Mutating an antibody Fv against a DUF2442 protein

The target is a DUF2442 domain-containing protein from Methylococcales.

Target sequence: MSSSKLGKHISEVEVTGITEYGIWILIRGREYFLSYDKFPWFRGQPSEIVCHVREETPGHLYWPKLDVDSSLEIIEHPERFPLVSA

Starting Fv, numbered sequentially along each chain: VH: EVQLVESGAEVKKPGASVKVSCKASGYDSTYPKIHWVRQAPGQRLEWMGWIKLYNGETKYSQKFQDRVTITRDTSASTAYMELSSLRSEDTAIYYCARQRRRSMASRYPGGINDLEYWGQGTLVTVSS VL: QSALTQPASVSGSPGQSITISCTGTSSDVGGYGYFSWFQQHPGKAPKLMLYDVSNRPSGVSSRFSGSKSGNTASLTISGLQAEDEADYYCSSDAGNDTLVFGGGTKLTVL

Computed backbone of the complex, before any changes:
């Protein structure tokens, strides 16, 4: 009787640290630092808002309380998505 | 799928108040701003203000700030717009609208005018 | 006082390209922010056609394109079709998390 569930978790994302310069996030076993200079959506936000993240598909993230999505491509290569000041 | 459903048409007399509701549905419908925009017959769109459903924070157009009150019921995912001291020129269709989901791929992280979702509109008629 | 100026009307023949301008009269935030464009057919709610100057929502034809120069945004419709006949409104940030609409442009397809 060899029935086993072979699958990975749908969501493997967790905010692991919030500092005065940015946030630490663990995504699929790798840790990333998202500075507020490159990711201003997180600046000044309460920890409960920032920590409320989910992975909608592999490598695609959504923050419901900010109503903003992101991806590993954006997180790993923020220079490809330059910001424009408001 | 995001939907905005407004309350039915209203007929009011000058000097009265009207309160229009906008029920939002769909995933995470309480976090984005809900805007109110009106349009008198044959006239331009006019922005009136917005509210965040989850915390009640509001911003008002300077034109309307003395007569408009925007409120919410977060548990019902519903915004309300109340316009007081009605005049005949307040006869208009009143829309609620919601921003689209933003992406960090966007070049403008603070944009608020990407109103992708609109209610069906509520006709308010002010007549003697 | 913040305002967005649009031409009252424009017209074109089927298959042509047309451009609708939207010019800000205030620049106190380093120029206007990013513009959105809305199409409105009679009796209908507005439909978002472009946001952040040039981005199309899903389901909007690539015949609709946008650009910006200074405080002027432009909506260009290529391959004009009869169903493009509508009112078109621009919108921009007006500072302090507020926004404004332009006066609207009636597009007639001849």
């Amino acid at each position: 009787m060899s029935s086993s569930k072979l699958g990975k978790h749908i969501s493997e994302v967790e905010v692991t640290g919030i500092t005065e310069y940015g946030i630490w996030i663990l995504i699929r076993g790798r840790e990333y630092f998202l500075s507020y200079d490159k990711f201003p959506w997180f600046r000044g936000q309460p920890s409960e808002i920032v920590c409320h993240v989910r992975e909608e598909t592999p490598g695609h993230l959504y923050w419901p309380k900010l109503d903003v999505d992101s991806s590993l491509e954006i997180i790993e290569h923020p220079e490809r998505f330059p910001l424009v000041s408001a | 799928e995001v939907q905005l459903v407004e309350s039915g048409a209203e007929v009011k007399k000058p000097g009265a108040s009207v309160k229009v509701s906008c029920k939002a549905s769909g995933y995470d419908s309480t976090y984005p701003k809900i805007h109110w925009v009106r349009q008198a017959p044959g006239q331009r769109l006019e922005w009136m203000g917005w509210i965040k459903l989850y915390n009640g924070e509001t911003k008002y157009s300077q034109k309307f700030q003395d007569r408009v009150t925007i409120t919410r019921d977060t548990s019902a995912s519903t915004a309300y717009m109340e316009l007081s001291s009605l005049r005949s020129e307040d006869t208009a269709i009143y829309y609620c609208a919601r921003q689209r989901r933003r992406s960090m791929a966007s070049r403008y992280p603070g944009g608020i005018n990407d109103l992708e979702y609109w209610g069906q509109g509520t006709l308010v008629t002010v007549s003697s | 006082q913040s305002a967005l100026t649009q031409p009252a009307s424009v017209s074109g023949s089927p298959g042509q390209s047309i451009t609708i301008s939207c010019t800000g009269t205030s620049s106190d935030v380093g120029g206007y922010g990013y513009f959105s464009w809305f199409q409105q057919h009679p009796g209908k709610a507005p439909k978002l056609m472009l946001y952040d100057v040039s981005n199309r929502p899903s389901g909007v034809s690539s015949r609709f394109s946008g650009s910006k120069s200074g405080n002027t945004a432009s909506l260009t419709i290529s391959g004009l079709q009869a169903e493009d006949e509508a009112d078109y409104y621009c919108s921009s940030d007006a500072g302090n998390d507020t926004l404004v609409f332009g006066g609207g442009t009636k597009l007639t397809v001849l």

Every structure and mutational effect described here is a computational prediction, not a measurement.

The first candidate puts lysine in place of heavy Arg101, a CDR-H3 residue that forms salt bridges with target Glu56 and Asp69 and lies against Tyr62 and Asp67. This is expected to reduce affinity sharply. No reliable complex emerges, so positive charge alone seems insufficient without arginine's reach and flat, hydrogen-bonding tip.

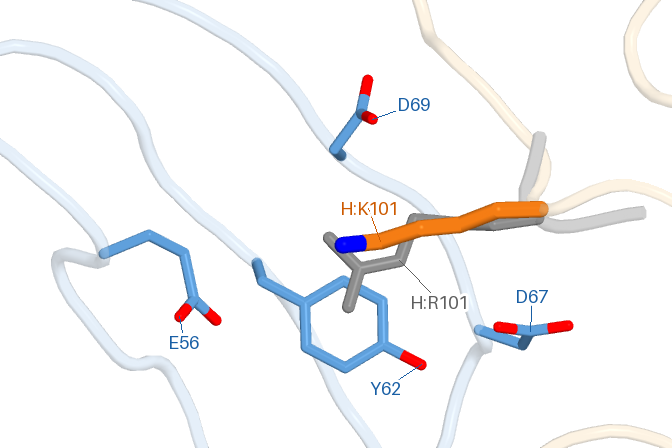
Lysine (orange) in place of heavy Arg101 (gray), with target Glu56, Tyr62, Asp67 and Asp69 (blue). The close-ups each come from a single predicted structure, whose polar contacts are dashed; the text follows the consensus of the predictions, so the two can differ.

Next comes isoleucine in place of heavy Ala105, which touches target Phe81. Predicted affinity falls steeply. The Fv has no convincing placement, perhaps because a branched side chain needs more room than this spot offers.

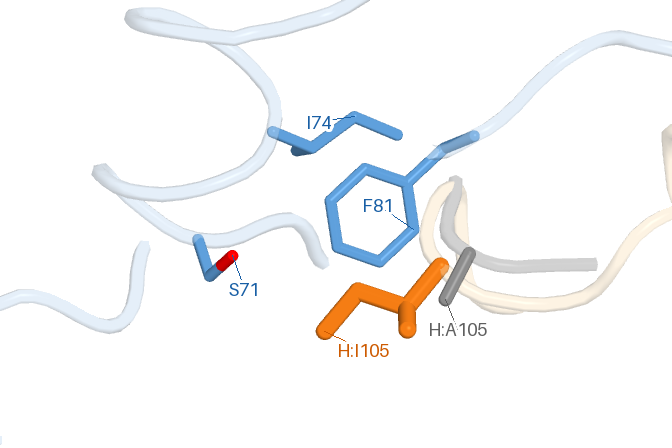
Isoleucine in place of heavy Ala105, with target Ile74 and Phe81.

In CDR-H1, tyrosine goes in place of heavy Asp28, which pairs with target Arg54 and rests on Tyr62. The mutation is expected to reduce affinity. Tyrosine loses both partners and only grazes target Pro64, while heavy Pro109 leaves target Leu83. The rigid ring probably fits poorly.

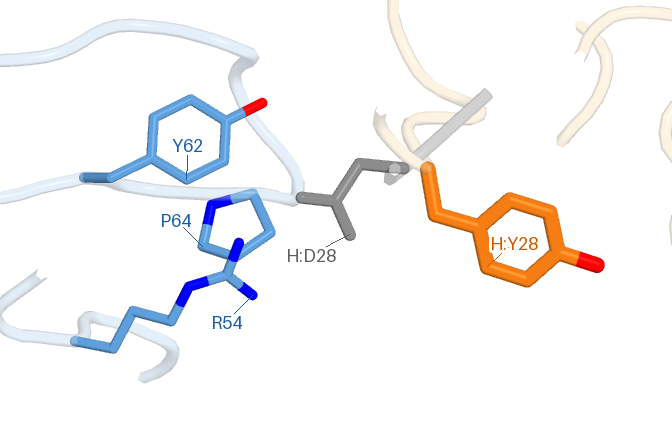
Tyrosine in place of heavy Asp28, with target Arg54, Tyr62 and Pro64.

One candidate combines tryptophan in place of heavy Arg102, serine in place of heavy Met104, tyrosine in place of heavy Arg107 and phenylalanine in place of light Val29. The arginines bond to the target's backbone, methionine sits in a largely hydrophobic pocket, and valine has no regular contact. A large loss of affinity is expected. The binding mode becomes uncertain; emptying the pocket is a plausible cause, though no mutation can be singled out.

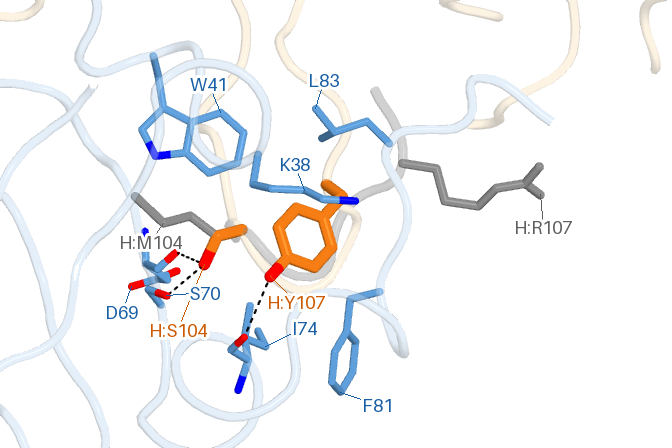
Serine and tyrosine in place of heavy Met104 and Arg107, with target Trp41, Ile74 and Leu83.

Serine in place of heavy Arg101 revisits the residue bridging target Glu56 and Asp69. It is expected to reduce affinity greatly. As with lysine, no dependable structure results, and serine presumably cannot reach either acid.

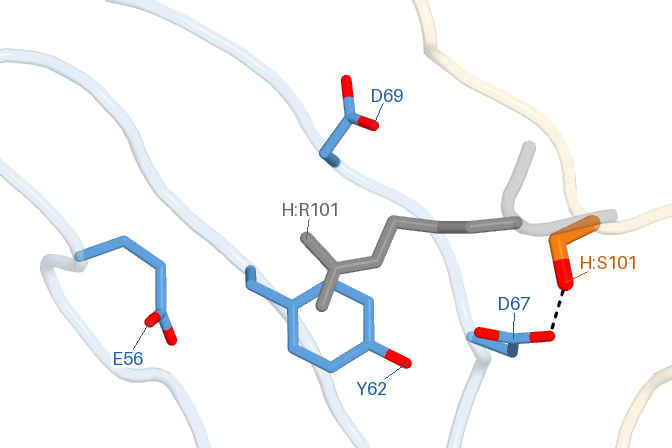
Serine in place of heavy Arg101, with target Glu56, Tyr62 and Asp69.

Aspartate in place of heavy Arg102 alters a residue whose backbone pairs with target Asp67 and Asp69. Expected affinity drops. The pairing survives, and aspartate adds a hydrogen bond to target Trp41 and contact with Val68, while heavy Tyr108 replaces heavy Pro109 against target Leu83. Negative charge beside an acidic strand may outweigh those additions.

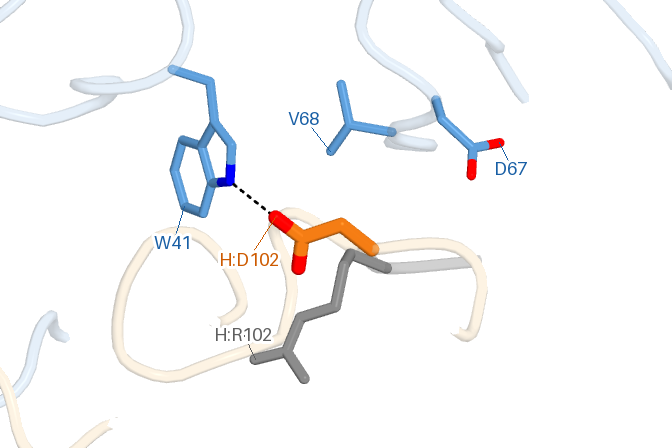
Aspartate in place of heavy Arg102, with target Trp41, Asp67 and Val68.

Still on the starting design, glycine goes in place of heavy Pro32, which leans on target Asp67. This is expected to enhance affinity, and the candidate becomes the running best. Glycine hardly meets Asp67, but heavy Tyr54 now reaches target Lys65, and heavy Arg102 reaches target Val68. A more flexible CDR-H1 may let neighbouring loops settle closer.

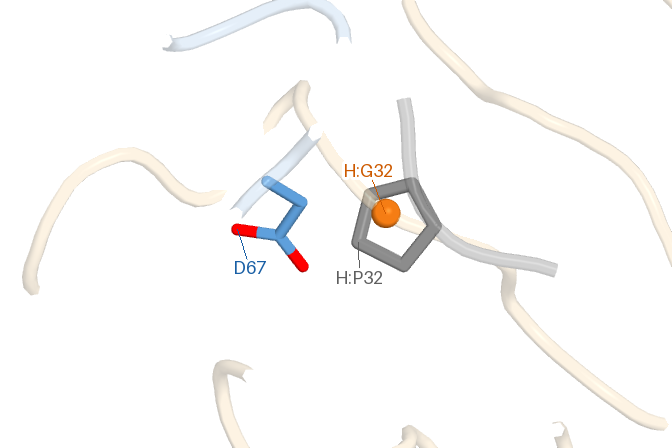
Glycine in place of heavy Pro32, with target Asp67.

With Gly32 kept, the heavy chain takes arginine in place of Tyr54, glutamine in place of both Arg101 and Ala105, and asparagine in place of Ser103. On the target, the tyrosine touches Lys65, the arginine bridges Glu56 and Asp69, the alanine meets Ile74 and Phe81, and the serine hydrogen-bonds to Asp69. Together the mutations are expected to reduce affinity severely. The complex is unresolved, and earlier substitutions suggest that losing heavy Arg101 could suffice.

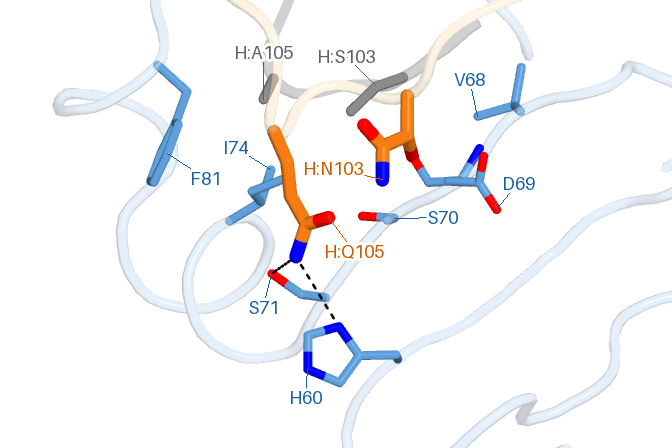
Glutamine and asparagine in place of heavy Ala105 and Ser103, with target Asp69, Ile74 and Phe81.

Methionine is then tried in place of heavy Asp28, which contacts target Arg54 and Tyr62 and lies near the similarly charged Glu56. Predicted affinity rises, making this the running best. Methionine lies against both Arg54 and Tyr62. The salt bridge is gone, but a flexible, neutral chain likely preserves packing while relieving repulsion from Glu56.

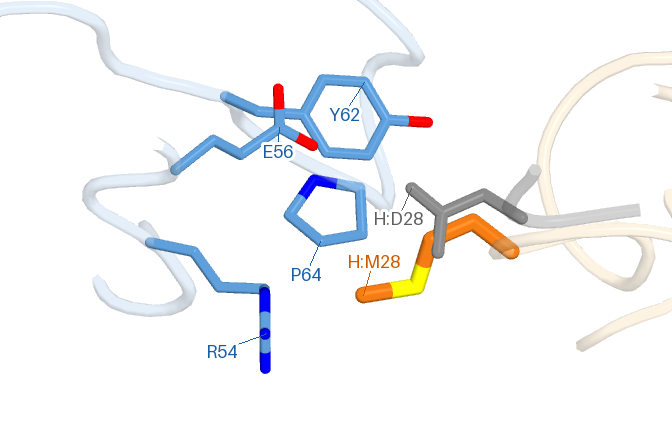
Methionine in place of heavy Asp28, with target Arg54, Glu56 and Tyr62.

On that background, the heavy chain receives lysine in place of Gly32, aspartate in place of Tyr54, leucine in place of Met104 and isoleucine in place of Arg107. The old residues respectively brush target Asp67, touch Lys65, fill the pocket and bond to Val84's backbone. Affinity is expected to be much reduced. Without a trustworthy structure the cause stays open, including whether leucine alone would be tolerated.

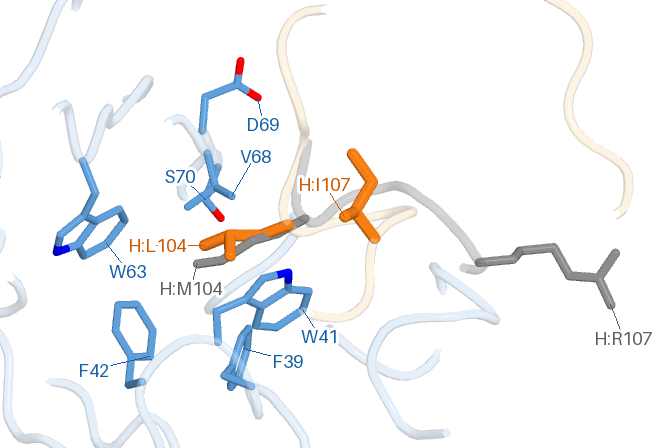
Leucine and isoleucine in place of heavy Met104 and Arg107, with target Phe39, Trp41, Phe42 and Trp63.

In CDR-L1, arginine goes in place of light Gly33, which has no consistent target contact. It is expected to reduce affinity substantially. Arginine finds no steady partner either, so the contacts do not explain the result.

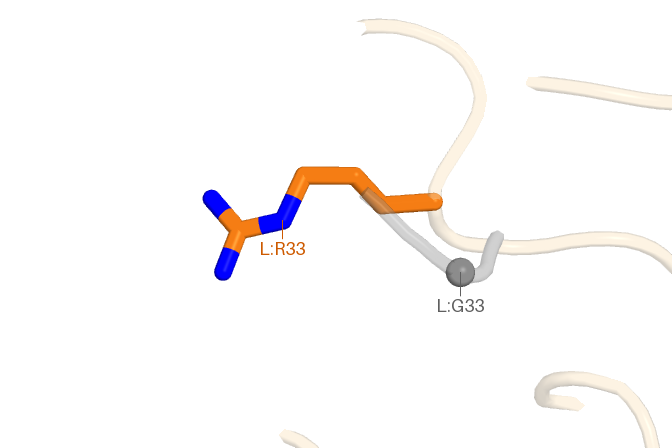
Arginine in place of light Gly33, with the old binder overlaid on the new pose and no target residue close enough to draw.

Threonine in place of heavy Tyr54 changes the CDR-H2 residue resting on target Lys65. The prediction is a steep fall in affinity. Threonine makes no lasting contact, probably being too short to replace a ring lying along lysine's hydrocarbon stem.

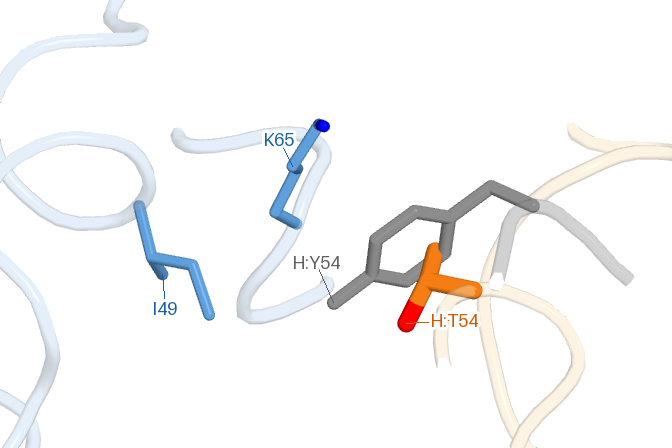
Threonine in place of heavy Tyr54, with target Ile49 and Lys65.

Another candidate has tryptophan in place of heavy Met28, the neighbour of target Arg54 and Tyr62. This is expected to reduce affinity greatly. Tryptophan retains only Tyr62, and heavy Arg101 loses its packing against target Asp69. As with tyrosine, a bulky ring appears awkward here.

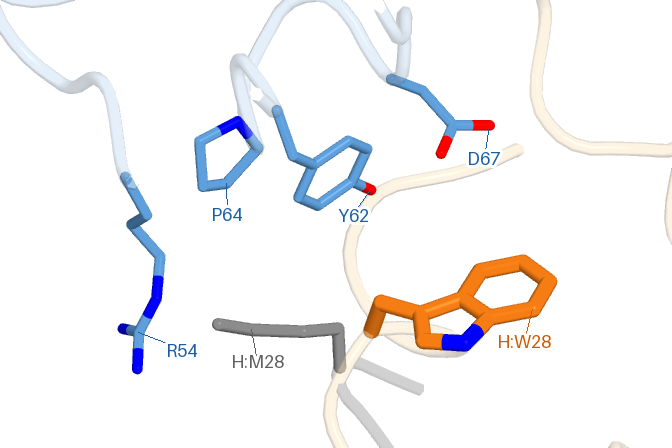
Tryptophan in place of heavy Met28, with target Arg54 and Tyr62.

Serine goes in place of heavy Tyr108, which in the running best touches target Val84. Affinity is expected to decline. Serine merely skims target Trp41, although heavy Met28 gains target Pro64, and heavy Arg107 gains target Trp41 and a hydrogen bond to Lys38's backbone. These apparently fail to repay the lost aromatic packing.

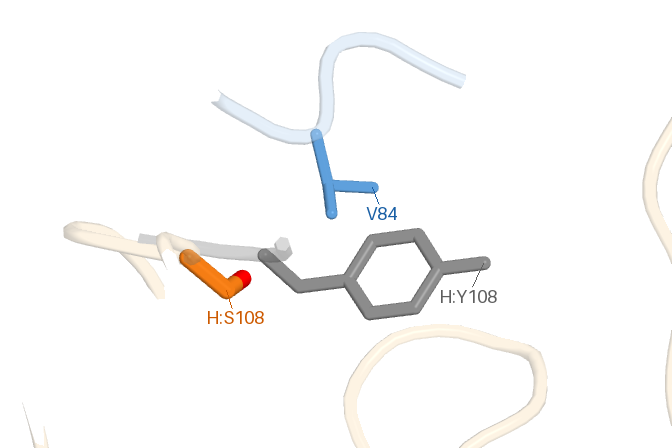
Serine in place of heavy Tyr108, with target Val84.

Aspartate in place of heavy Ser103 changes a hydrogen-bond partner of target Asp69. A large reduction in affinity is expected. No credible complex forms, plausibly because two carboxylates would now face each other.

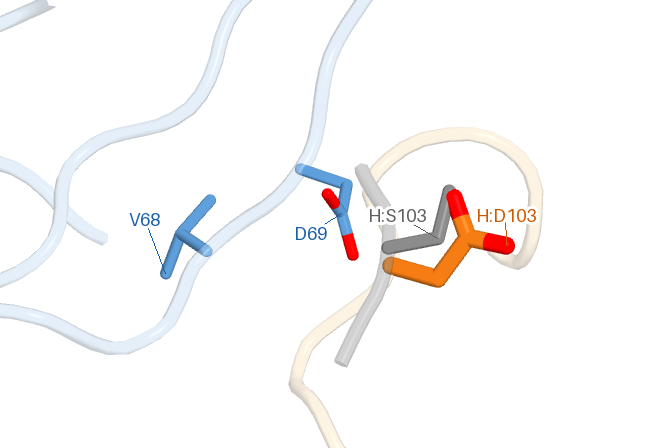
Aspartate in place of heavy Ser103, with target Val68 and Asp69.

A further heavy-chain combination has valine in place of Tyr31, threonine in place of Arg100, asparagine in place of Ser103 and glutamine in place of Arg107. In order, the originals cover target Pro64 and Lys65, graze Asp67, bond to Asp69 and pair with Val84. The set is expected to reduce affinity sharply. The Fv's position becomes uncertain, and the individual effects cannot be separated.

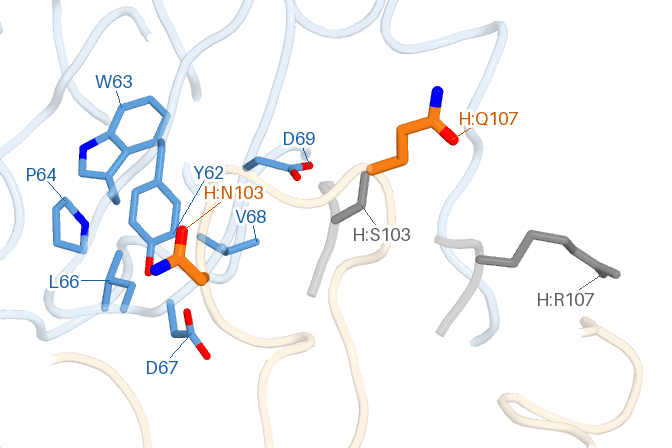
Glutamine and asparagine in place of heavy Arg107 and Ser103, overlaid on the earlier pose, with target Tyr62, Asp67 and Asp69.

Asparagine then goes in place of heavy Met104, which nestles among target Phe39, Trp41, Phe42, Trp63, Val68, Ser70 and Ile74 and pairs with Asp69's backbone. Predicted affinity plunges. There is no well-defined complex; a short polar amide likely underfills this greasy pocket and is costly to bury.

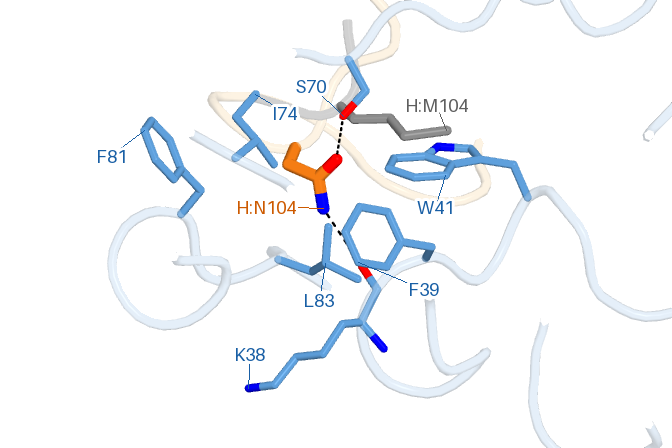
Asparagine in place of heavy Met104, with target Phe39, Trp41 and Ile74.

The next candidate has glutamine in place of heavy Arg102, aspartate in place of heavy Ser106, glycine in place of heavy Asp114 and asparagine in place of light Asp97. The arginine pairs with the backbone of target Asp67 and Asp69 and touches Val68, the serine brushes target Leu83, and neither original aspartate has a steady contact. The combination is expected to enhance affinity and becomes the running best. Glutamine keeps arginine's contacts, heavy Asp106 lightly touches target Trp41 and Leu83, and the other two remain without regular partners. These contacts neither explain the gain nor show which mutation provides it.

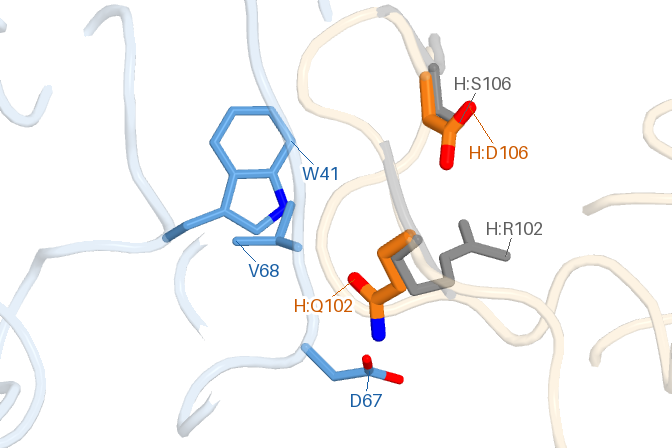
Glutamine and aspartate in place of heavy Arg102 and Ser106, with target Trp41, Asp67 and Val68.

That candidate is the best overall, with predicted affinity far above the start and a confidently modelled interface. It carries heavy Met28, Gly32, Gln102, Asp106 and Gly114, plus light Asn97.

Final sequence: VH: EVQLVESGAEVKKPGASVKVSCKASGYMSTYGKIHWVRQAPGQRLEWMGWIKLYNGETKYSQKFQDRVTITRDTSASTAYMELSSLRSEDTAIYYCARQRRQSMADRYPGGINGLEYWGQGTLVTVSS VL: QSALTQPASVSGSPGQSITISCTGTSSDVGGYGYFSWFQQHPGKAPKLMLYDVSNRPSGVSSRFSGSKSGNTASLTISGLQAEDEADYYCSSDAGNNTLVFGGGTKLTVL

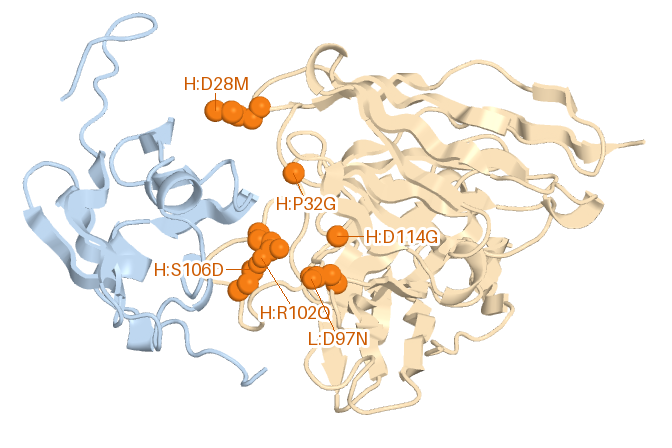
The final complex, with the target pale blue, the binder pale orange and the changed side chains as orange spheres.

The predictions favor an interface carried by the heavy chain, with CDR-H3 running along the target strand from Asp67 to Asp69. That acidic region suits heavy Arg98 against target Asp67, arginine specifically at heavy 101 against target Glu56, and heavy Ser103 bonded to target Asp69. Heavy 102 pairs through its backbone and can be glutamine. The aromatic pocket favors hydrophobic Met104 on the heavy chain, followed by small Ala105, while heavy Arg107 and Pro109 hold target Val84 and the patch around Trp41.

Around that core, the predictions favor flexible methionine at heavy 28, glycine at heavy 32 and tyrosines at heavy 54 and 108, with heavy Tyr27 hydrogen-bonding to target Arg54 and Glu56 and heavy Tyr31 covering target Pro64 and Lys65. On the heavy chain they argue against rings at 28, acids at 102 or 103, short polar residues at 104 and bulk at 105, and on the light chain against arginine at 33.